# Nanobody mutants against an anti-sigma factor antagonist

The target is an anti-sigma factor antagonist from a Verrucomicrobiota bacterium.

Target sequence: MQIIVKKKDPAIILSIHGHFNAGDAPEFERIFNQHLDAGERRFVLNMAELTLINSAGLCSILATAKKIKERDGNLVVCALQGEALKVFEISGFTALFSLYPTEAAALKQV

Starting nanobody, numbered sequentially along the chain: DVQLQESGGGLVQAGGSLRLSCAASGSTSSVNLFGWWRQAPGKEREFVARIWRDGSTGLADSVKGRFTISIDSAENTLALQMNRLKPEDTAVYYCFALDSNSYWGQGTQVTVSS

Predicted structure:
């Protein structure tokens, strides 16, 4: 897994590349915690390059979303597709997040 | 490779209760997310509930306050306690387990009579 971080005021965009599994959760959570502790409150999770995610990865995303909400922040998701979309659908995650087809659309609503 | 078998379905009067069970076997130790979907006659499948092995849960709005999901890790069994049942809860209930792959049971019928 690779995470690319961009800032487009007022948001932080995290683009997830590759496979998100249990071994990747600490790095994902660490990056969010660093930005959250630095005062950032508006986050876009870009899934365009996410090819595979398992239940441990879903758990990590949910835990992160809860922490952001506890600090009055917002997390939106964009460009979810393929097998990752199926996993989100089966788990009921599509009802938990604001989902947008593109990063541009997500930035208008974060 | 995970095998799932539901049980506990049946006929119950409106306002009654049922408890569904789902026995999981096979390669279950790496699977951390379980849950239930249902499908009423002539309708699309809908999400009911999910549970993580750590006990964290999520329920569909239509069942919050009436249904409770639980897991017994020692026995690899998933349970759905359904209280204050309504005729609209009539459906085939499917247990699922989720990692990168999804695993499904064959379903158990729940019929709620008015």
């Amino acid at each position: 897994m690779q995470i690319i971080v961009k800032k487009k005021d007022p948001a932080i965009i995290l683009s997830i590349h590759g496979h998100f599994n249990a071994g990747d959760a600490p790095e994902f959570e660490r990056i969010f915690n660093q930005h959250l502790d630095a005062g950032e409150r508006r986050f876009v999770l870009n899934m365009a390059e996410l090819t595979l995610i398992n239940s441990a990865g879903l758990c990590s995303i949910l835990a992160t979303a809860k922490k952001i909400k506890e600090r009055d922040g917002n997390l939106v998701v964009c460009a979810l597709q393929g097998e990752a979309l199926k996993v989100f659908e089966i788990s009921g995650f599509t009802a938990l997040f604001s989902l947008y087809p593109t990063e541009a659309a997500a930035l208008k609503q974060v | 490779d995970v095998q799932l078998q539901e049980s506990g379905g049946g006929l119950v009067q409106a306002g009654g209760s049922l408890r569904l069970s789902c026995a999981a076997s096979g390669s279950t130790s790496s699977v951390n997310l379980f849950g239930w979907w249902r499908q009423a006659p002539g309708k699309e499948r809908e999400f009911v509930a999910r549970i993580w092995r750590d006990g964290s849960t999520g329920l569909a709005d239509s069942v919050k306050g009436r249904f409770t999901i639980s897991i017994d890790s020692a026995e690899n069994t998933l349970a759905l306690q359904m209280n204050r049942l309504k005729p609209e809860d009539t459906a085939v209930y499917y247990c699922f387990a989720l990692d990168s792959n999804s695993y499904w049971g064959q379903g158990t019928q729940v019929t709620v009579s008015s």

All structures and effects here are computed, and none has been measured by experiment.

## 1. Asp99Tyr

Asp99, in the binder's CDR3, only grazes target Ile53, Asn54 and Ser55. In summary, Asp99Tyr is a predicted setback against the starting sequence, which remains our working design. The mutant has no reliable pose, so I can only suspect that an aromatic ring fits poorly beside this largely polar stretch.

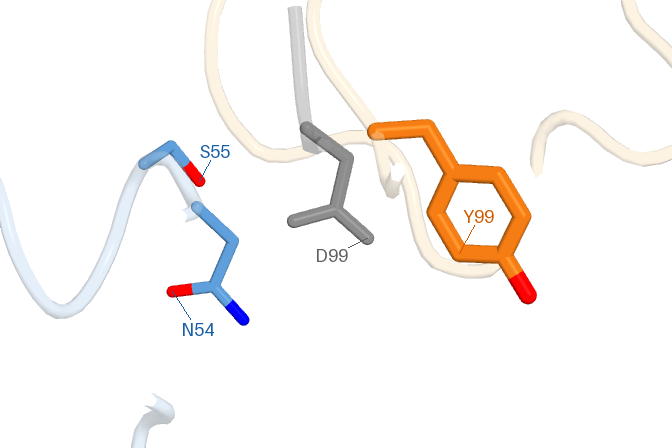
Asp99Tyr beside target Asn54 and Ser55, with the old side chain gray, the new one orange and target residues blue. Each close-up shows one of several predicted models, with close polar atoms joined by dashes; some don't hold up in repeat predictions, and the text doesn't count them.

## 2. Asp99Leu

The same lightly touching aspartate now becomes an aliphatic leucine. Predicted binding deteriorates versus the working design, again without a trustworthy pose. Both replacements trade a carboxylate for a more hydrophobic group, so the charge may matter, perhaps to the loop itself.

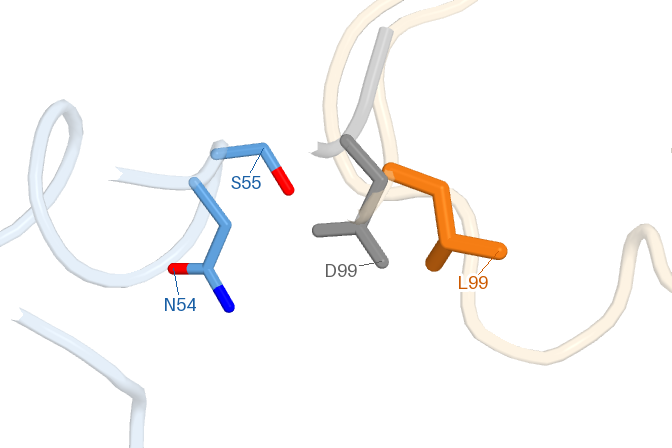
Asp99Leu with target Asn54 and Ser55.

## 3. Trp52Phe and Asp99Asn

Binder Trp52, in CDR2, lies against target Leu58, Cys59, Leu62 and Phe93. It shrinks to phenylalanine while Asp99 becomes its neutral amide. Carrying both, the binder is predicted to bind worse, and its placement is uncertain. A smaller ring may cover that hydrophobic patch less well, but the lost charge at 99 could equally be responsible.

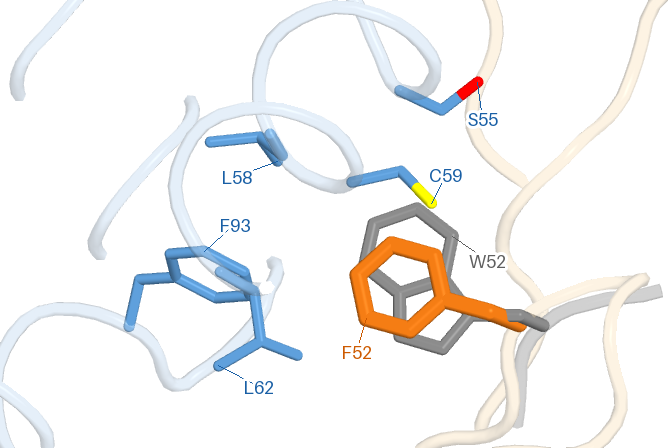
Trp52Phe with target Ser55, Leu58, Cys59, Leu62 and Phe93.

## 4. Leu33Phe and Leu98Pro

Binder Leu33, in CDR1, rests on target Ser55 and Ser91. Leu98, in CDR3, contacts target Ile90 and Ser91 and hydrogen-bonds to Ser55 through its backbone. The bottom line on this pair is poorer predicted binding, with no dependable pose. Proline lacks an amide hydrogen and constrains the backbone, while phenylalanine adds bulk, and either could disturb the fit around these serines.

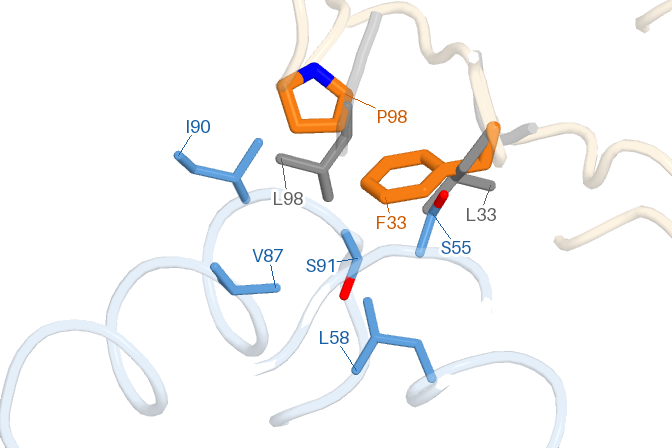
Leu98Pro and Leu33Phe, overlaid on the earlier pose, with target Ser55, Leu58, Val87, Ile90 and Ser91.

## 5. Arg50Ser

Arg50, in the binder's CDR2, hydrogen-bonds to the backbone of target Ser91 and leans on Phe93. Under Arg50Ser, predicted affinity moves upward, and this mutant becomes the working design.

Serine keeps the bond to Ser91 and gives up Phe93. Elsewhere, binder Asn32 now hydrogen-bonds to target Ser55 and packs against it and Cys59. Binder Phe47 loses touch with Ser91, as do Leu98 and Trp104 with target Ile90. My reading is that a short hydrogen-bond donor lets the nanobody settle differently, bringing CDR1 onto the target.

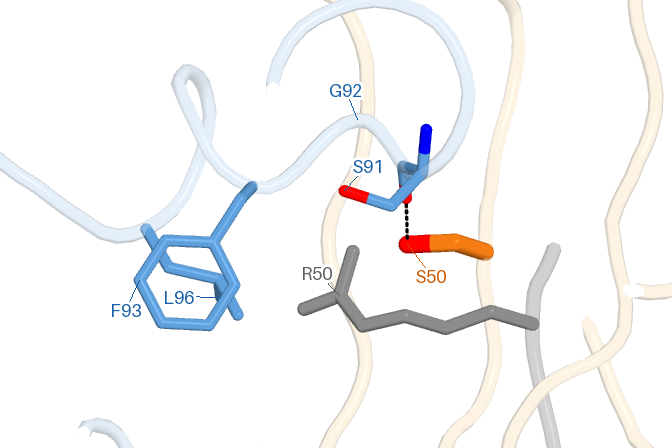
Arg50Ser with target Ser91, Gly92, Phe93 and Leu96.

## 6. Asn32Leu

This replacement takes the CDR1 asparagine that has just engaged target Ser55 and Cys59. Binding after Asn32Leu is predicted to be much weaker, and no convincing pose emerges. Leucine is similar in size but its side chain cannot hydrogen-bond, which suggests that the polar amide is what counts here.

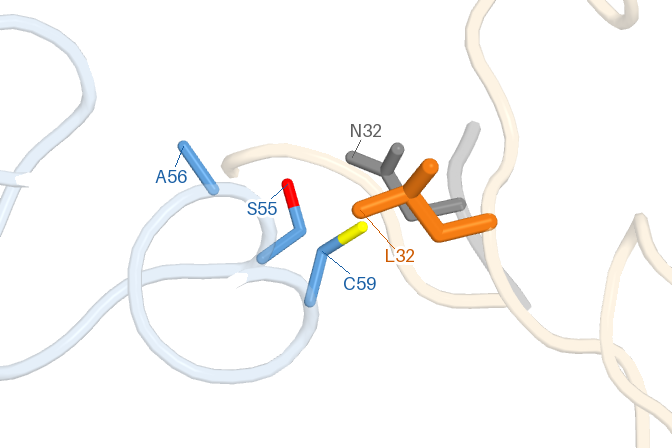
Asn32Leu with target Ser55, Ala56 and Cys59.

## 7. Trp52Arg

In the working design, binder Trp52 spans target Leu58, Cys59, Leu62, Ser91, Phe93 and Leu96. Trp52Arg amounts to a large predicted setback. There is no reliable pose to inspect, but a flexible, charged side chain is probably a poor substitute for a broad ring on so hydrophobic a surface.

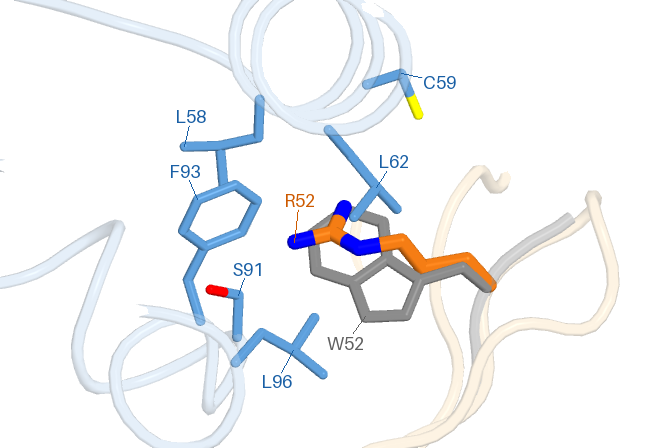
Trp52Arg, overlaid on the earlier pose, with target Leu58, Cys59, Leu62, Phe93 and Leu96.

## 8. Gly58Asn and Leu59Arg

Both residues sit at the end of the binder's CDR2, where Gly58 brushes target Ala95 and Leu96, and Leu59 just reaches Ala95. Predicted binding deteriorates sharply, leaving the pose unresolved. Such faint contacts hardly explain this. There may be no room for a side chain at 58, although the arginine could also be at fault.

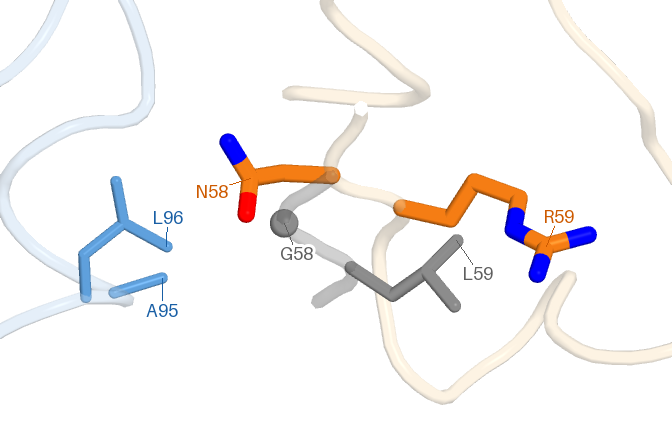
Gly58Asn and Leu59Arg with target Ala95 and Leu96.

## 9. Leu33Arg and Asp99Arg

Binder Leu33 now rests on target Ser91, and Asp99 makes a backbone-to-backbone hydrogen bond with target Ser55. Carrying both arginines, the binder is expected to bind far worse than the working design. No pose can be trusted. Two long cations may be hard to accommodate against this uncharged surface, but their effects cannot be separated.

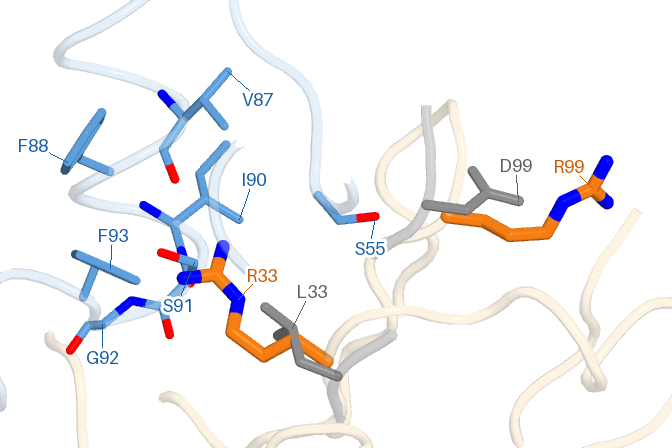
Leu33Arg and Asp99Arg, overlaid on the earlier pose, with target Ser55, Ile90, Ser91 and Phe93.

## 10. Leu33Ser

Here binder Leu33 changes alone, its contact with target Ser91 passing to a small polar residue. The result is poorer predicted binding. Ser33 scarcely reaches Ser91, and binder Asp99 loses its backbone bond to target Ser55, though binder Ser56 picks up target Leu62. Leucine probably fills a space that helps keep CDR3 seated.

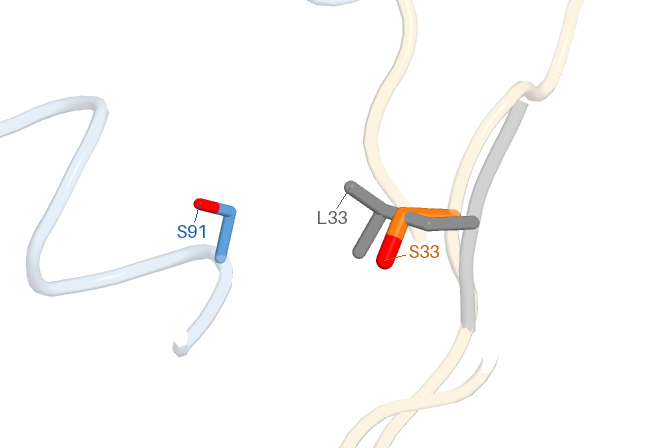
Leu33Ser with target Ser91.

## 11. Ser50Ile and Ser102Asp

Binder Ser50 holds the hydrogen bond to the backbone of target Ser91, while Ser102, in CDR3, skims target Ile90. Under these replacements, predicted affinity falls steeply and the pose becomes uncertain. Isoleucine has no hydroxyl to make that bond, and aspartate brings a charge near a hydrophobic side chain. Either could be costly.

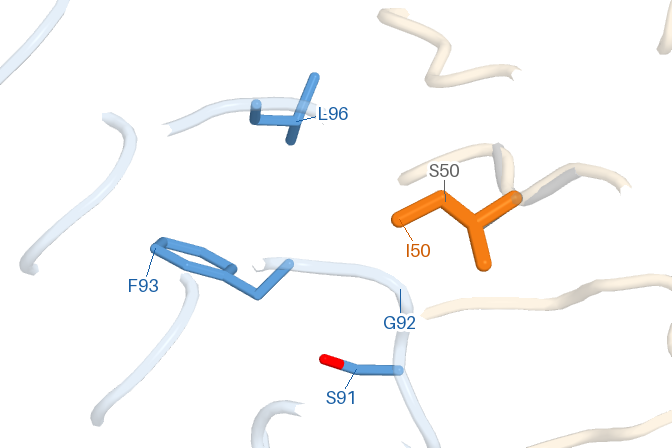
Ser50Ile, overlaid on the earlier pose, with target Ser91, Gly92, Phe93 and Leu96.

## 12. Trp52Met and Ser100Thr

Binder Trp52 covers the patch around target Leu58, Leu62 and Phe93, and Ser100, in CDR3, has only a glancing contact with target Asn54. Binding after these replacements is predicted to be weaker, with no secure pose. As with phenylalanine, hydrophobicity may not be enough without the area of an indole, though the threonine's share is unknown.

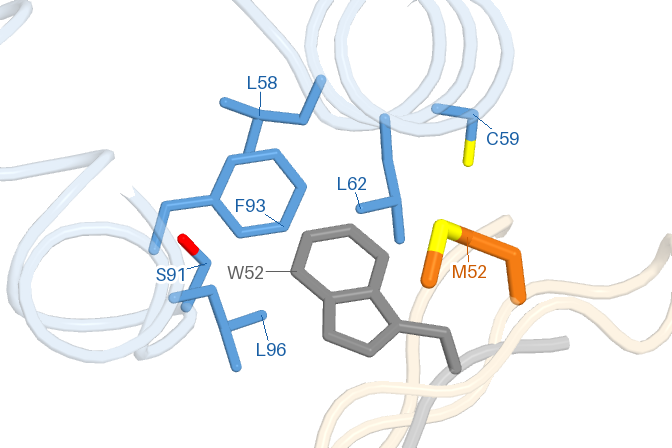
Trp52Met with target Leu58, Cys59, Leu62, Phe93 and Leu96.

## 13. Asn32Thr and Asp54Gly

Binder Asn32 hydrogen-bonds to target Ser55 and touches Cys59, and Asp54, in CDR2, forms a salt bridge with target Lys66. Taken together, the replacements are a major predicted setback, and the complex cannot be placed with confidence. Glycine cannot make the salt bridge, and threonine, though polar, may be too short to stand in for the amide.

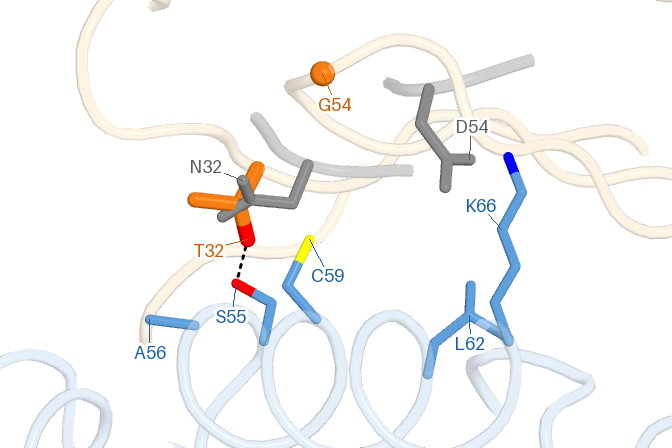
Asn32Thr and Asp54Gly with target Ser55, Cys59, Leu62 and Lys66.

## 14. Ser50Asp and Thr57Ser

Binder Ser50 bonds to the backbone of target Ser91, and Thr57, also in CDR2, lightly touches target Leu96. Predicted binding deteriorates badly, without a credible pose. I suspect the aspartate, since a carboxylate cannot donate a hydrogen bond to a backbone carbonyl, but Thr57Ser is not tested separately.

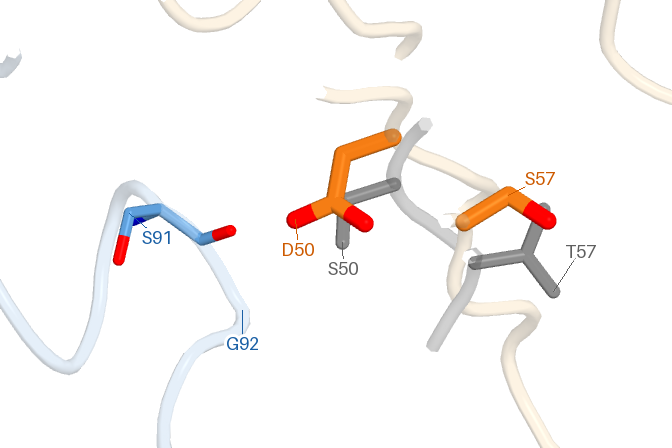
Ser50Asp and Thr57Ser with target Ser91 and Gly92.

## 15. Gly58Asn and Leu98Met

Binder Gly58 lies just within reach of target Ala95 and Leu96, while Leu98 sits against target Ser55 and Ser91. Carrying this pair, the binder is modelled as binding far worse, and no pose is dependable. Both Gly58Asn mutants fare badly, which fits a need for glycine, although the more flexible methionine may contribute here.

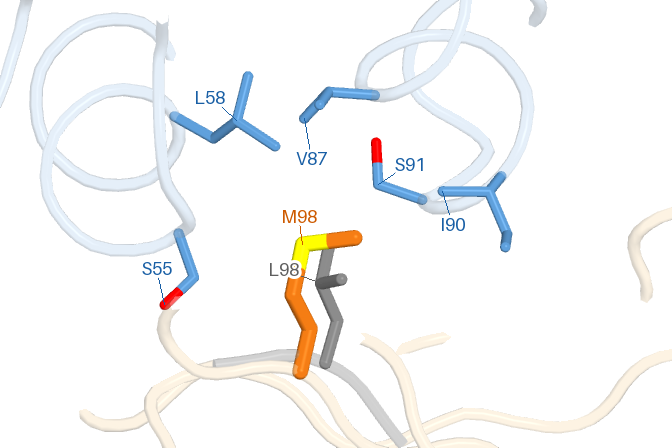
Leu98Met with target Ser55, Leu58, Val87, Ile90 and Ser91.

## 16. Ser50Leu and Ser100Met

Two binder serines become hydrophobic: Ser50, bonded to the backbone of target Ser91, and Ser100, at the fringe of target Asn54. The bottom line is much poorer predicted binding, with the pose undetermined. Leucine, like isoleucine and aspartate, lacks the side-chain donor that serine and arginine share. That is a consistent explanation, though each of those mutants carries a second replacement.

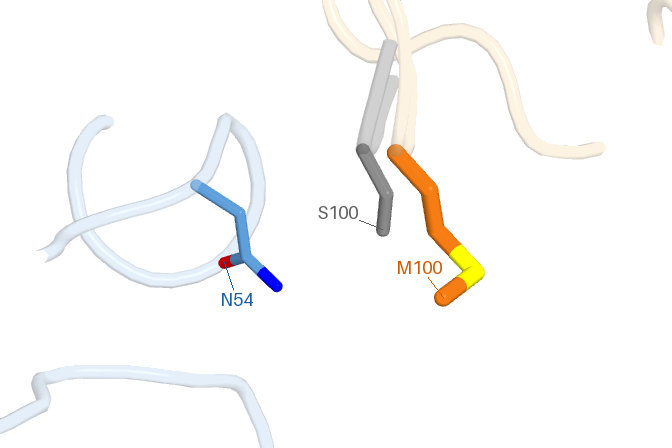
Ser100Met, overlaid on the earlier pose, with target Asn54.

## 17. Ser30Gly and Ser56Phe

Binder Ser30, in CDR1, has no steady contact with the target, while Ser56, in CDR2, hydrogen-bonds to target Lys66. Under these replacements, predicted affinity moves strongly upward, and both enter the working design.

Phe56 gives up the hydrogen bond and lies against target Leu62, Leu96 and Phe97, while Gly30 just brushes target Ser55. Binder Phe47, in the framework, gains target Ser91, Ala95 and Leu96, and Trp52 lets go of Leu96. Covering more of the hydrophobic patch probably outweighs the lost polar bond, but the glycine may also help by freeing CDR1.

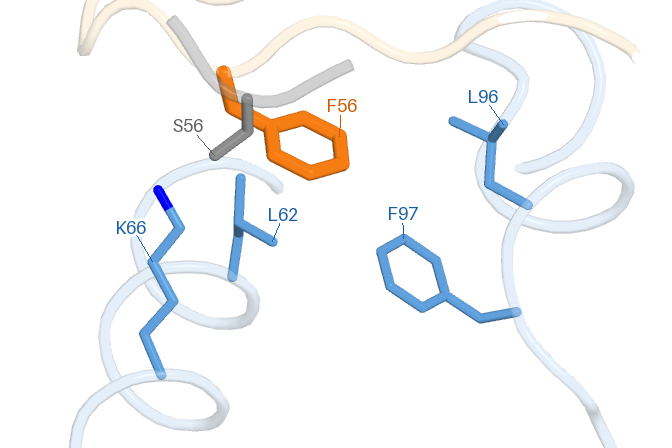
Ser56Phe with target Leu62, Lys66, Leu96 and Phe97.

## 18. Trp52Arg and Asp54Gly

Binder Trp52 still contacts target Leu58, Cys59, Leu62, Ser91 and Phe93, and Asp54 still pairs with target Lys66. Binding after both replacements is predicted to be much weaker, with no reliable pose. Trp52Arg was already damaging alone, so this says little about the salt bridge. Phe56 apparently cannot make up for the two losses.

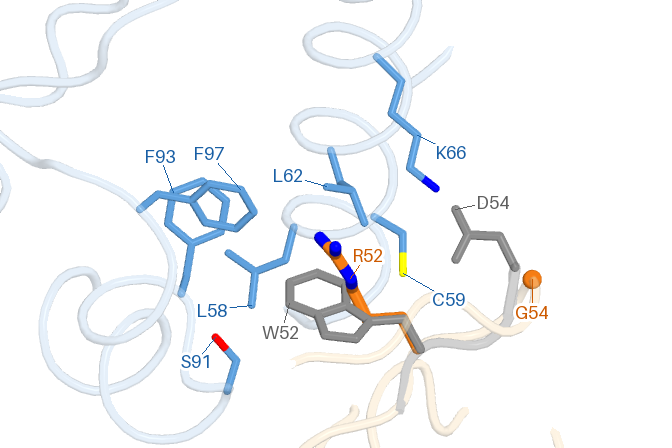
Trp52Arg and Asp54Gly, overlaid on the earlier pose, with target Leu58, Leu62, Lys66, Phe93 and Phe97.

## 19. Ser29Phe and Val31Gly

In the binder's CDR1, Ser29 makes no lasting contact and Val31 only grazes target Ser55. The pair proves to be a predicted improvement, and both are kept. Neither new residue touches the target steadily, although binder Leu98 regains target Ile90. The contacts do not really explain the gain, which may come from a change in the shape of CDR1.

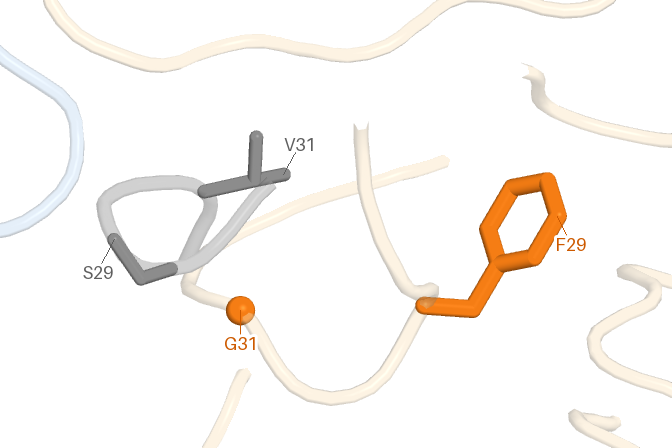
Val31Gly and Ser29Phe, with no target residue close enough to be drawn.

## What the target wants from a binder

The best design overall carries Ser29Phe, Ser30Gly, Val31Gly, Arg50Ser and Ser56Phe. It is predicted to bind far better than the starting nanobody, with a confidently modelled interface.

Final sequence: DVQLQESGGGLVQAGGSLRLSCAASGSTFGGNLFGWWRQAPGKEREFVASIWRDGFTGLADSVKGRFTISIDSAENTLALQMNRLKPEDTAVYYCFALDSNSYWGQGTQVTVSS

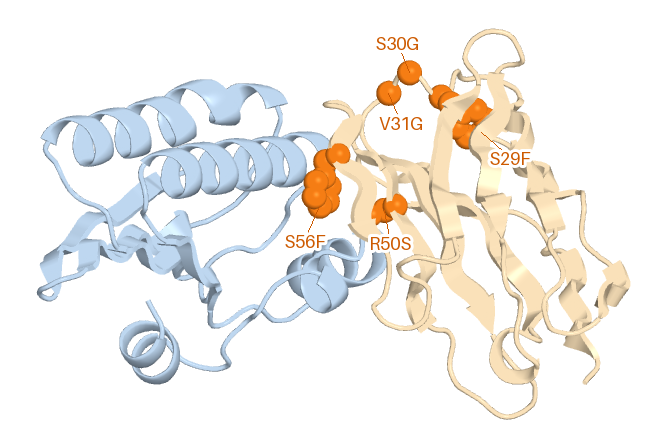
The whole final complex, with the target pale blue, the binder pale orange and the side chains that differ from the start as orange spheres.

The predictions favor broad aromatic cover of the target's hydrophobic patch. Binder Trp52 takes Leu58, Cys59, Leu62 and Phe93, Phe56 extends over Leu96 and Phe97, and Phe47 reaches Gly92, Ala95 and Leu96. Next door, binder Trp37, Phe96, Leu98, Ser102 and Trp104 surround target Ile90, and Leu33 fills the space by Ser55 and Ser91.

Around that packing, they favor a few well-placed polar groups on the binder. Position 50 suits a small donor for the backbone of target Ser91, and position 32 suits asparagine beside Ser55, although the final model shows only packing there. The backbone at 98 and 99 bonds to Ser55, Trp37 bonds to the backbone of Ile90, and Asp54 pairs with Lys66.

The predictions argue against arginine at binder position 52, leucine at 32, serine at 33, and tyrosine or leucine at 99. On the weaker evidence of paired replacements, they also discourage shrinking Trp52, putting an aliphatic or acidic residue at 50, removing Asp54, or replacing Gly58 or Leu98.